# Tuning a minibinder for a plant membrane protein

The starting design is a 79-residue minibinder that rests its second and fourth helices against a helical surface of its target, an endoplasmic reticulum transmembrane protein from Lithospermum erythrorhizon.

Starting design: SKAEVAKIARMVKNGEDPSEIFRRAASLIYGGDESLEDYQILKELLIRLKKQLSKFPSMQAMIDLLIDAADTQILIAAN

Target: MCRHLIQIANNGFELARRADYLGEENKDLKAQAPSEKATSLEEELVKVKGELAESQQINVLLNTEKKKLTEDYLGLCKKHEEVSSQRDKLKEESSGFDI

Structure prediction before any mutation:
Amino acid sequence: MCRHLIQIANNGFELARRADYLGEENKDLKAQAPSEKATSLEEELVKVKGELAESQQINVLLNTEKKKLTEDYLGLCKKHEEVSSQRDKLKEESSGFDI
Amino acid sequence: SKAEVAKIARMVKNGEDPSEIFRRAASLIYGGDESLEDYQILKELLIRLKKQLSKFPSMQAMIDLLIDAADTQILIAAN
């Protein structure tokens, strides 16, 4: 499982690197004049940005789920400690009295 | 491991390839076997890497995602 997350994240970073470099190249070509190369580059940039967004969505979803499960688990631990403390109080109240 | 975290720190300091730094940091953060201190160090290194990539907004966004993953590991390790 963690190998898939690592691979998705690493692929996402390479897509991000490509998007940044294509974005700079596209800016330079547009400053010159419209061309078939500029149009082709813009189409590739849109595609790469779409793939990057998909990778980011997967990473965000999985990290959000992991964080939520962790917070829920910690909440259950706190509730268990509260119940255990109440049980200990009841045991002390029900155990022997000194006379 | 501390040795791998120290290597990543040297790579960031030396301005080495951001893709390799990201790859190594992601391996540790998603691997889930580092100490609280080491996750905190990794987060700081990623913040520094993000600043080095000021002209590269898409790479910065991916680094932010990894920082968020590191924050989740910090939460786990702290409790």

Binder residues P18, S19, F22, M59, M62 and I63 surround the target's F13. Nearby, binder D17 forms a salt bridge with target R17, and binder S58 hydrogen-bonds to target D20. The binder's Y30 covers target L5, I6 and A9, while helix 4 runs along the target past Q56 and V60 to L74.

Every structure and binding outcome here is a prediction, with no laboratory measurement behind it. Each step mutates the working design, meaning the best binder so far.

## 1. Positions 17 and 61

What follows from D to L at position 17, with A to N at position 61? The variant is far inferior by the score and is dropped. It cannot be placed reliably on the target, so its contacts are unknown. Leucine cannot replace the loop aspartate's salt bridge with target R17, a plausible cost, although the mutation of A61, which only grazes target Q56, may contribute.

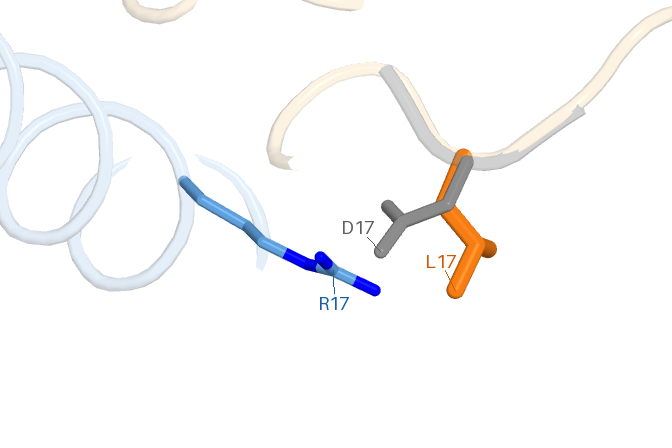
D to L at position 17, overlaid on the earlier pose, with the old side chain gray, the new one orange and target R17 blue. Each close-up shows one of several predicted models, with close polar atoms joined by dashes; some don't hold up in repeat predictions, and the text doesn't count them.

## 2. Position 22

How does F to L at position 22 fare? It is expected to reduce affinity sharply, and no dependable pose emerges. On helix 2, F22 lies against target A9 and F13. Leucine is also hydrophobic, which suggests that the ring's size and flat shape matter.

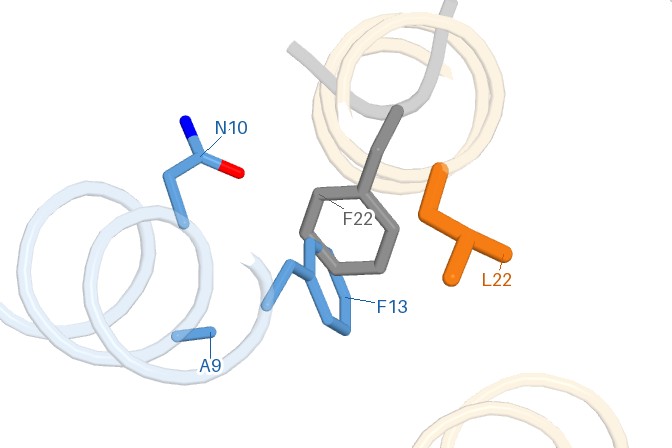
F to L at position 22, beside target A9, N10 and F13.

## 3. Positions 22 and 23

What about F to Y at position 22, with R to Q at position 23? This pair is superior by the score and enters the working design. Tyrosine keeps a ring against target A9 and F13, and glutamine meets target N10 as arginine does. Binder M62 loses touch with target A9. These contacts do not explain the gain, and neither mutation can be credited alone.

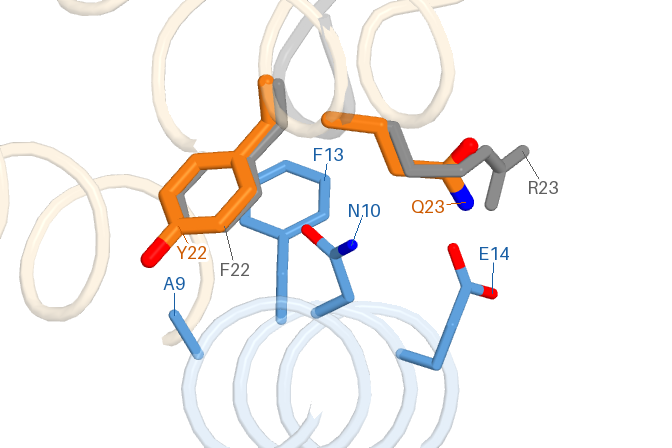
F to Y at position 22 and R to Q at position 23, with target A9, N10, F13 and E14.

## 4. Position 22

What does Y to R at position 22 do? Predicted affinity falls steeply, so tyrosine stays. Arginine still reaches target A9 and F13, and adds hydrogen bonds to target N10 and the A9 backbone. Those bonds probably cannot repay losing the ring and placing a charge in a largely nonpolar spot.

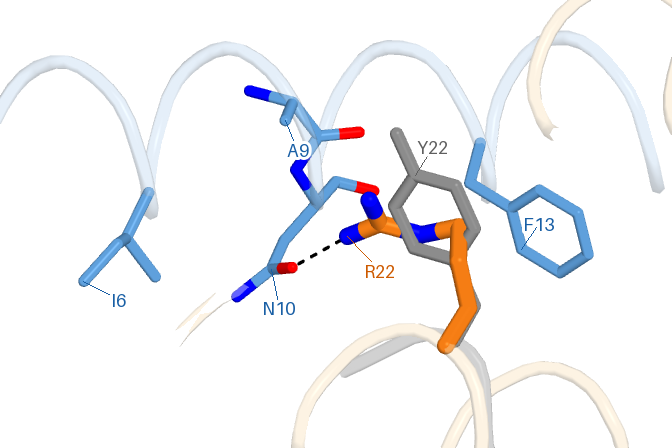
Y to R at position 22, among target I6, A9, N10 and F13.

## 5. Position 62

How does helix 4 respond to M to Q at position 62? The mutation is expected to enhance affinity and is carried forward. Glutamine keeps methionine's contact with target G12 and F13, gives up L52 and hydrogen-bonds to Q56. Binder Y30 also gains hydrogen bonds to target N59 and N63. An amide may suit this border between nonpolar and polar surfaces.

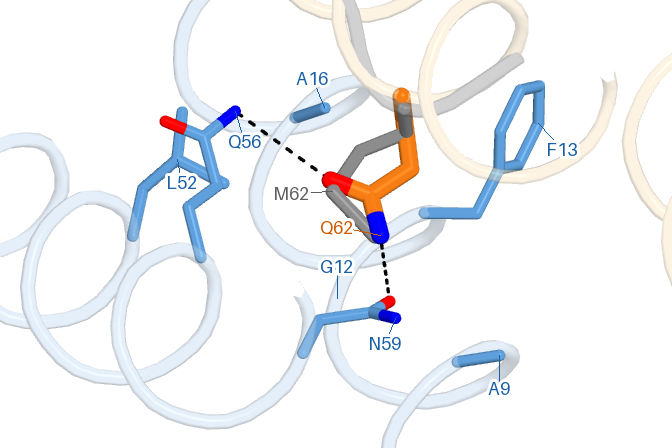
M to Q at position 62, with target G12, F13, L52, Q56 and N59.

## 6. Positions 19 and 62

What happens with S to I at position 19 and Q to Y at position 62? By the score, the result is far inferior. Isoleucine touches target E14 and R17 but cannot make serine's hydrogen bonds to them. Tyrosine spreads across more of the target, bonding to S55 and the Q56 backbone, while binder L65 loses target Q56 and N59. Lost polar pairing, crowding or both could be responsible.

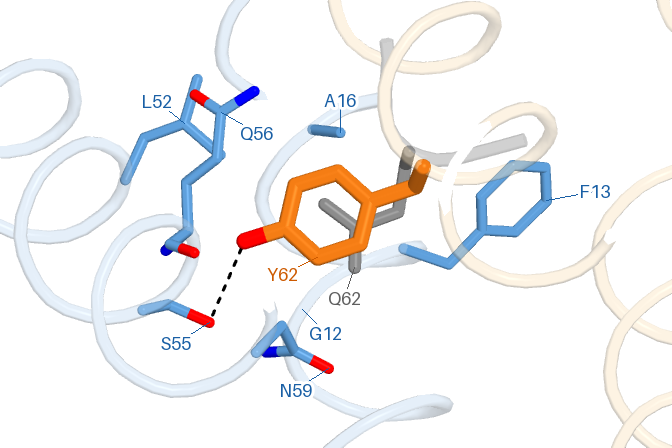
Q to Y at position 62, near target F13, L52, S55, Q56 and N59.

## 7. Positions 59 and 65

Where do M to N at position 59 and L to N at position 65 lead? Expected affinity drops greatly, and the binder's placement becomes uncertain. In the working design, M59 covers target F13, A16 and R17, and L65 lies against target Q56, N59 and V60. Short, polar asparagines presumably strip helix 4 of useful hydrophobic surface.

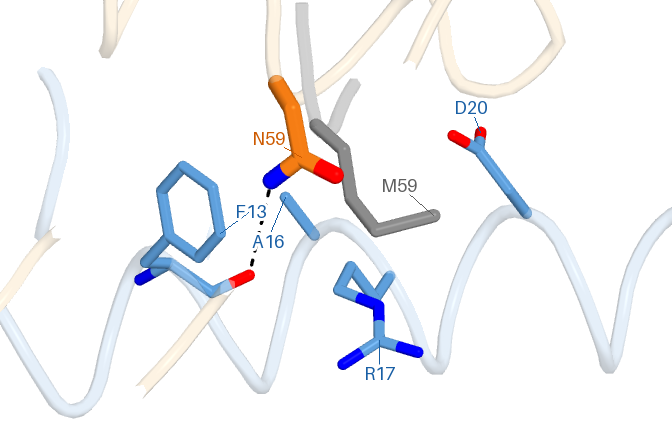
M to N at position 59, with target F13, A16, R17 and D20.

## 8. Positions 27 and 72

What is the effect of S to L at position 27 plus T to N at position 72? The score is about level, and the working design stands. Either residue at 27 only brushes target I6. Asparagine keeps threonine's contact with target T70, adds a hydrogen bond there and reaches K67, but binder Q73 loses its bond to target K66. These shifts may cancel.

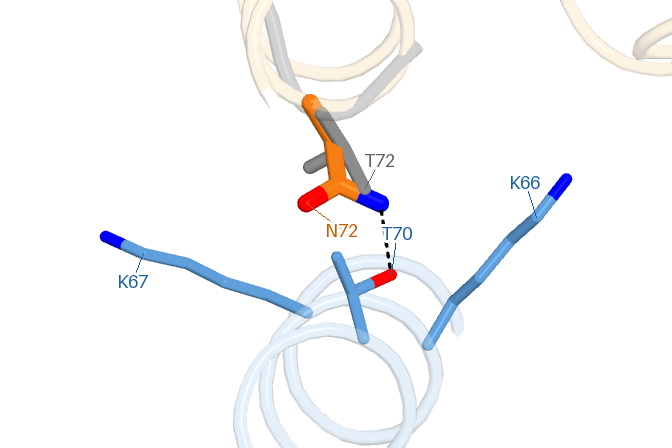
T to N at position 72, beside target K66, K67 and T70.

## 9. Position 30

How does Y to D at position 30 turn out? It is expected to reduce affinity greatly. Tyrosine spans the target's nonpolar L5, I6 and A9 and its polar N59 and N63. Aspartate loses all of these and merely skims target K66, apparently being too short and too charged for the patch.

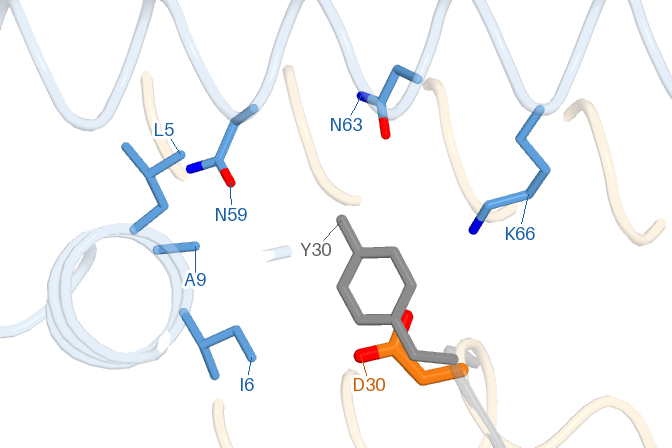
Y to D at position 30, with target L5, I6, A9, N59, N63 and K66.

## 10. Positions 30 and 65

What comes of Y to F at position 30 with L to Y at position 65? This variant scores as far inferior. Phenylalanine stays against target L5, I6 and A9 but lacks the hydroxyl for bonding to N59 and N63. At 65, tyrosine meets target N59 and N63 without leucine's contacts to Q56 and V60. Either mutation could be costly.

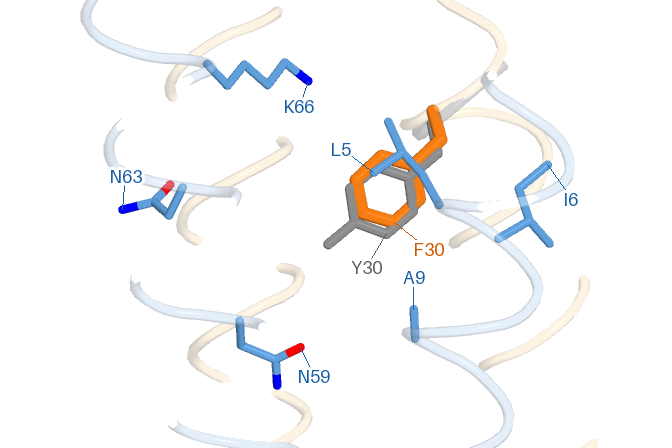
Y to F at position 30, near target L5, I6, A9, N59 and N63.

## 11. Position 65

And L to Y at position 65 alone? It too is far inferior by the score, so this mutation suffices for a large loss. The ring retains leucine's contacts with target Q56, N59 and V60, and binder D68 gains a salt bridge to target K67. Yet binder Y30 loses its bonds to target N59 and N63, suggesting that bulk here disturbs a neighbour.

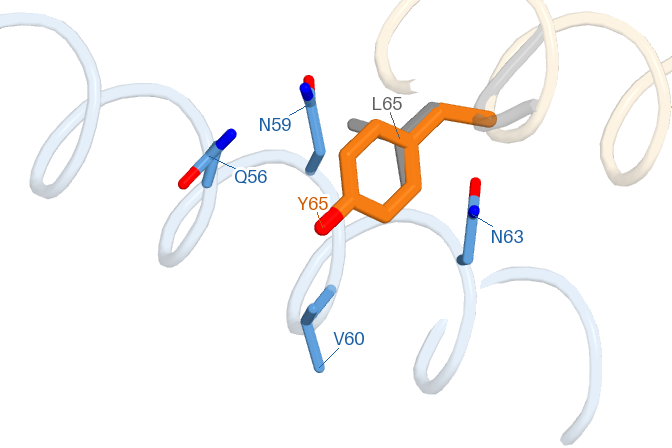
L to Y at position 65, with target Q56, N59, V60 and N63.

## 12. Positions 58 and 69

How do S to N at position 58 and A to I at position 69 perform? Together they are expected to reduce affinity substantially. Asparagine preserves serine's bonds to target D20 and also reaches A19 and L52. Isoleucine rests on target N63, which alanine hardly meets, and binder Y30 and L65 lose their bonds to that residue. The added contact may come at the expense of fit.

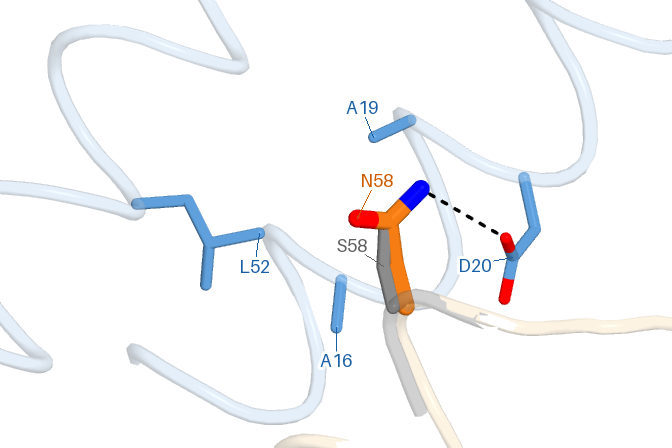
S to N at position 58, among target A16, A19, D20 and L52.

## 13. Position 23

What does Q to M at position 23 bring? Predicted affinity is essentially unchanged, and glutamine remains. Both side chains lie against target N10, so this contact does not seem to need an amide.

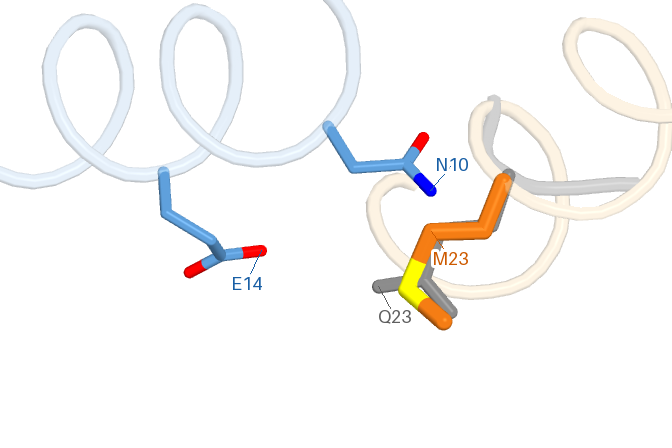
Q to M at position 23, beside target N10 and E14.

## 14. Positions 58 and 72

What if S to G at position 58 accompanies T to Q at position 72? The score marks this pair as far inferior. Glycine keeps the backbone bond to target D20 but loses the side-chain bond and the contact with A16, and it may also loosen helix 4. Residue 72 shifts from target T70 to K67. The two effects cannot be separated.

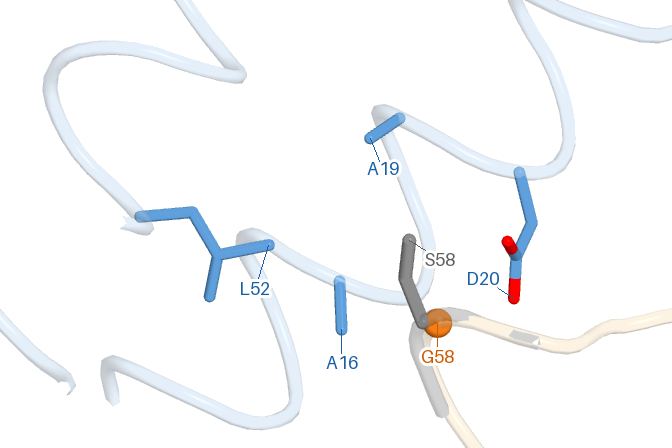
S to G at position 58, with target A16, A19, D20 and L52.

## 15. Positions 56 and 79

How do two loop mutations, F to P at position 56 and N to Q at position 79, work out? A large reduction in affinity is expected. Phenylalanine touches target D20 and Y21, whereas proline reaches only D20. Residue 79 keeps its contact with target L74, so the missing ring or proline's constrained backbone is the likelier cause, though unproven.

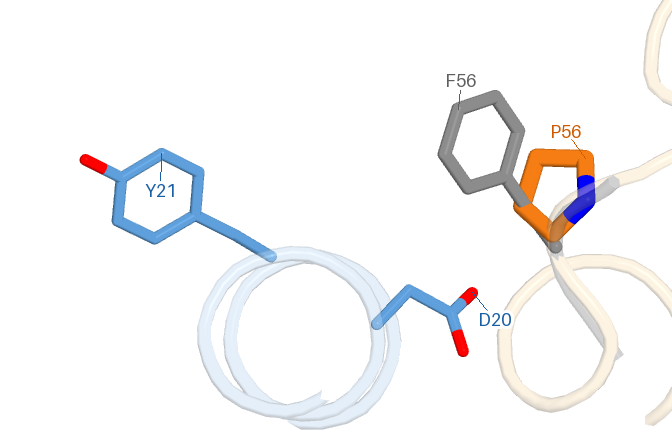
F to P at position 56, next to target D20 and Y21.

## 16. Positions 65 and 72

What results from L to I at position 65 with T to D at position 72? The pair is expected to enhance affinity, and both join the working design. Isoleucine keeps the contacts with target Q56, N59 and V60, though not the backbone bond to N63. Aspartate trades target T70 for a salt bridge with K67, while binder L75 and N79 release target L74. The charge pair is a plausible source of the gain, but neither mutation is tested alone.

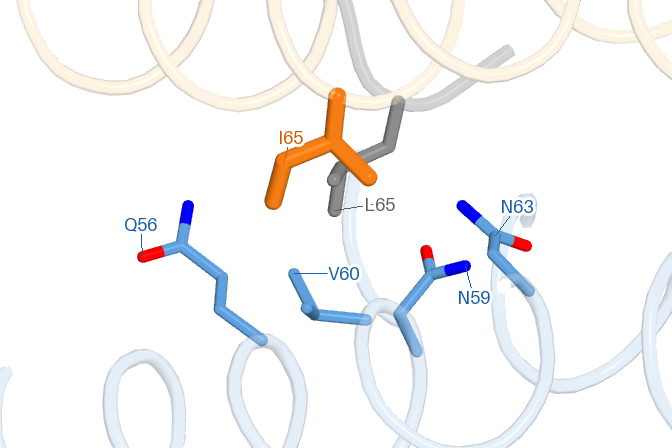
L to I at position 65, with target Q56, N59, V60 and N63.

## 17. Positions 22 and 65

What about Y to H at position 22 and I to P at position 65? This combination is far inferior by the score. Histidine maintains the contacts with target A9 and F13. Proline gives up target Q56 and V60 and scarcely reaches N59, and binder Y30 loses its hydrogen bonds. Lacking a backbone amide hydrogen, proline probably distorts helix 4, though histidine may share the cost.

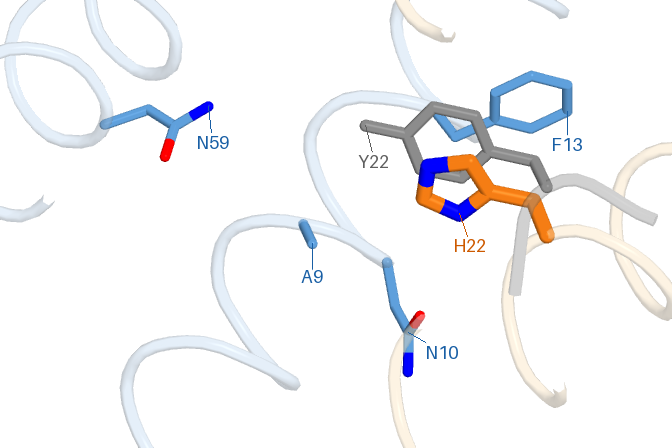
Y to H at position 22, near target A9, N10, F13 and N59.

## 18. Position 27

Where does S to A at position 27 leave the design? It scores about the same, so serine is retained. Like serine and the earlier leucine, alanine only grazes target I6, which suggests a peripheral position.

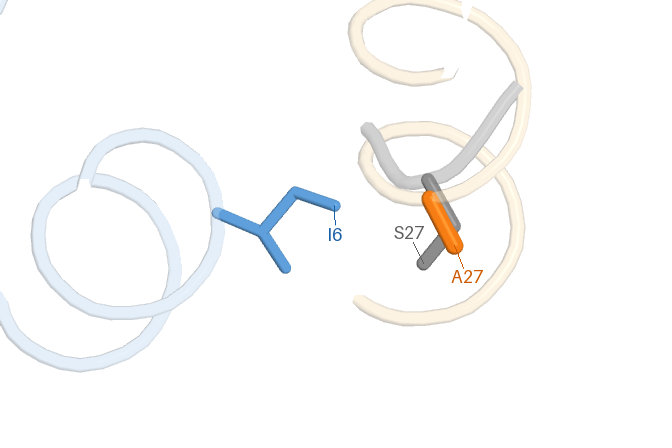
S to A at position 27, beside target I6.

## 19. Positions 30 and 61

What happens when Y to F at position 30 joins A to K at position 61? Predicted affinity is greatly reduced, and neither is kept. Phenylalanine preserves the ring's packing but loses the hydrogen bonds to target N59 and N63. Lysine settles on target Q56, which alanine only brushes, while binder Q62 and I65 lose their links to target N59. The missing hydroxyl is a reasonable suspect, but lysine cannot be excluded.

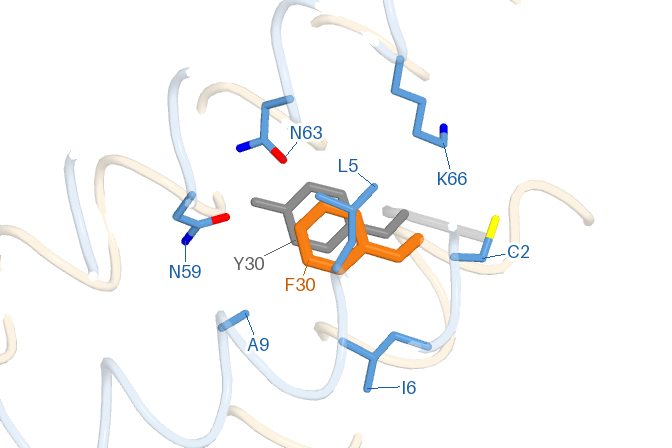
Y to F at position 30, among target L5, I6, A9, N59 and N63.

## The resulting design

The best design comes from step 16 and is far superior to the start by the score, with a confidently predicted interface. It carries F to Y at position 22, R to Q at position 23, M to Q at position 62, L to I at position 65 and T to D at position 72.

Final design: SKAEVAKIARMVKNGEDPSEIYQRAASLIYGGDESLEDYQILKELLIRLKKQLSKFPSMQAQIDILIDAADDQILIAAN

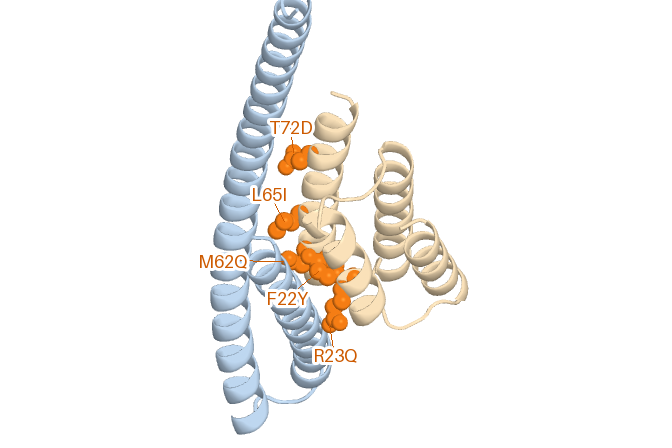
The final complex, with the target pale blue, the binder pale orange and side chains that differ from the start as orange spheres.

## What this target wants

The predictions favor a binder that encloses target F13 with an aromatic residue at 22, alongside P18, M59 and I63. They favor glutamine at 62, reaching target Q56, and tyrosine at 30, whose ring covers a nonpolar patch while its hydroxyl can reach target N59 and N63. Isoleucine or leucine suits position 65.

Less certainly, because the evidence comes from paired mutations, they favor aspartates at 17 and 72 opposite target R17 and K67, hydrogen-bonding serines at 19 and 58, and phenylalanine at 56 against target Y21. Positions 23 and 27 appear tolerant.

The predictions argue against leucine or arginine at 22, aspartate at 30, and tyrosine or probably proline at 65. They also counsel caution with extra bulk along helix 4, where new contacts often coincide with the loss of binder Y30's hydrogen bonds.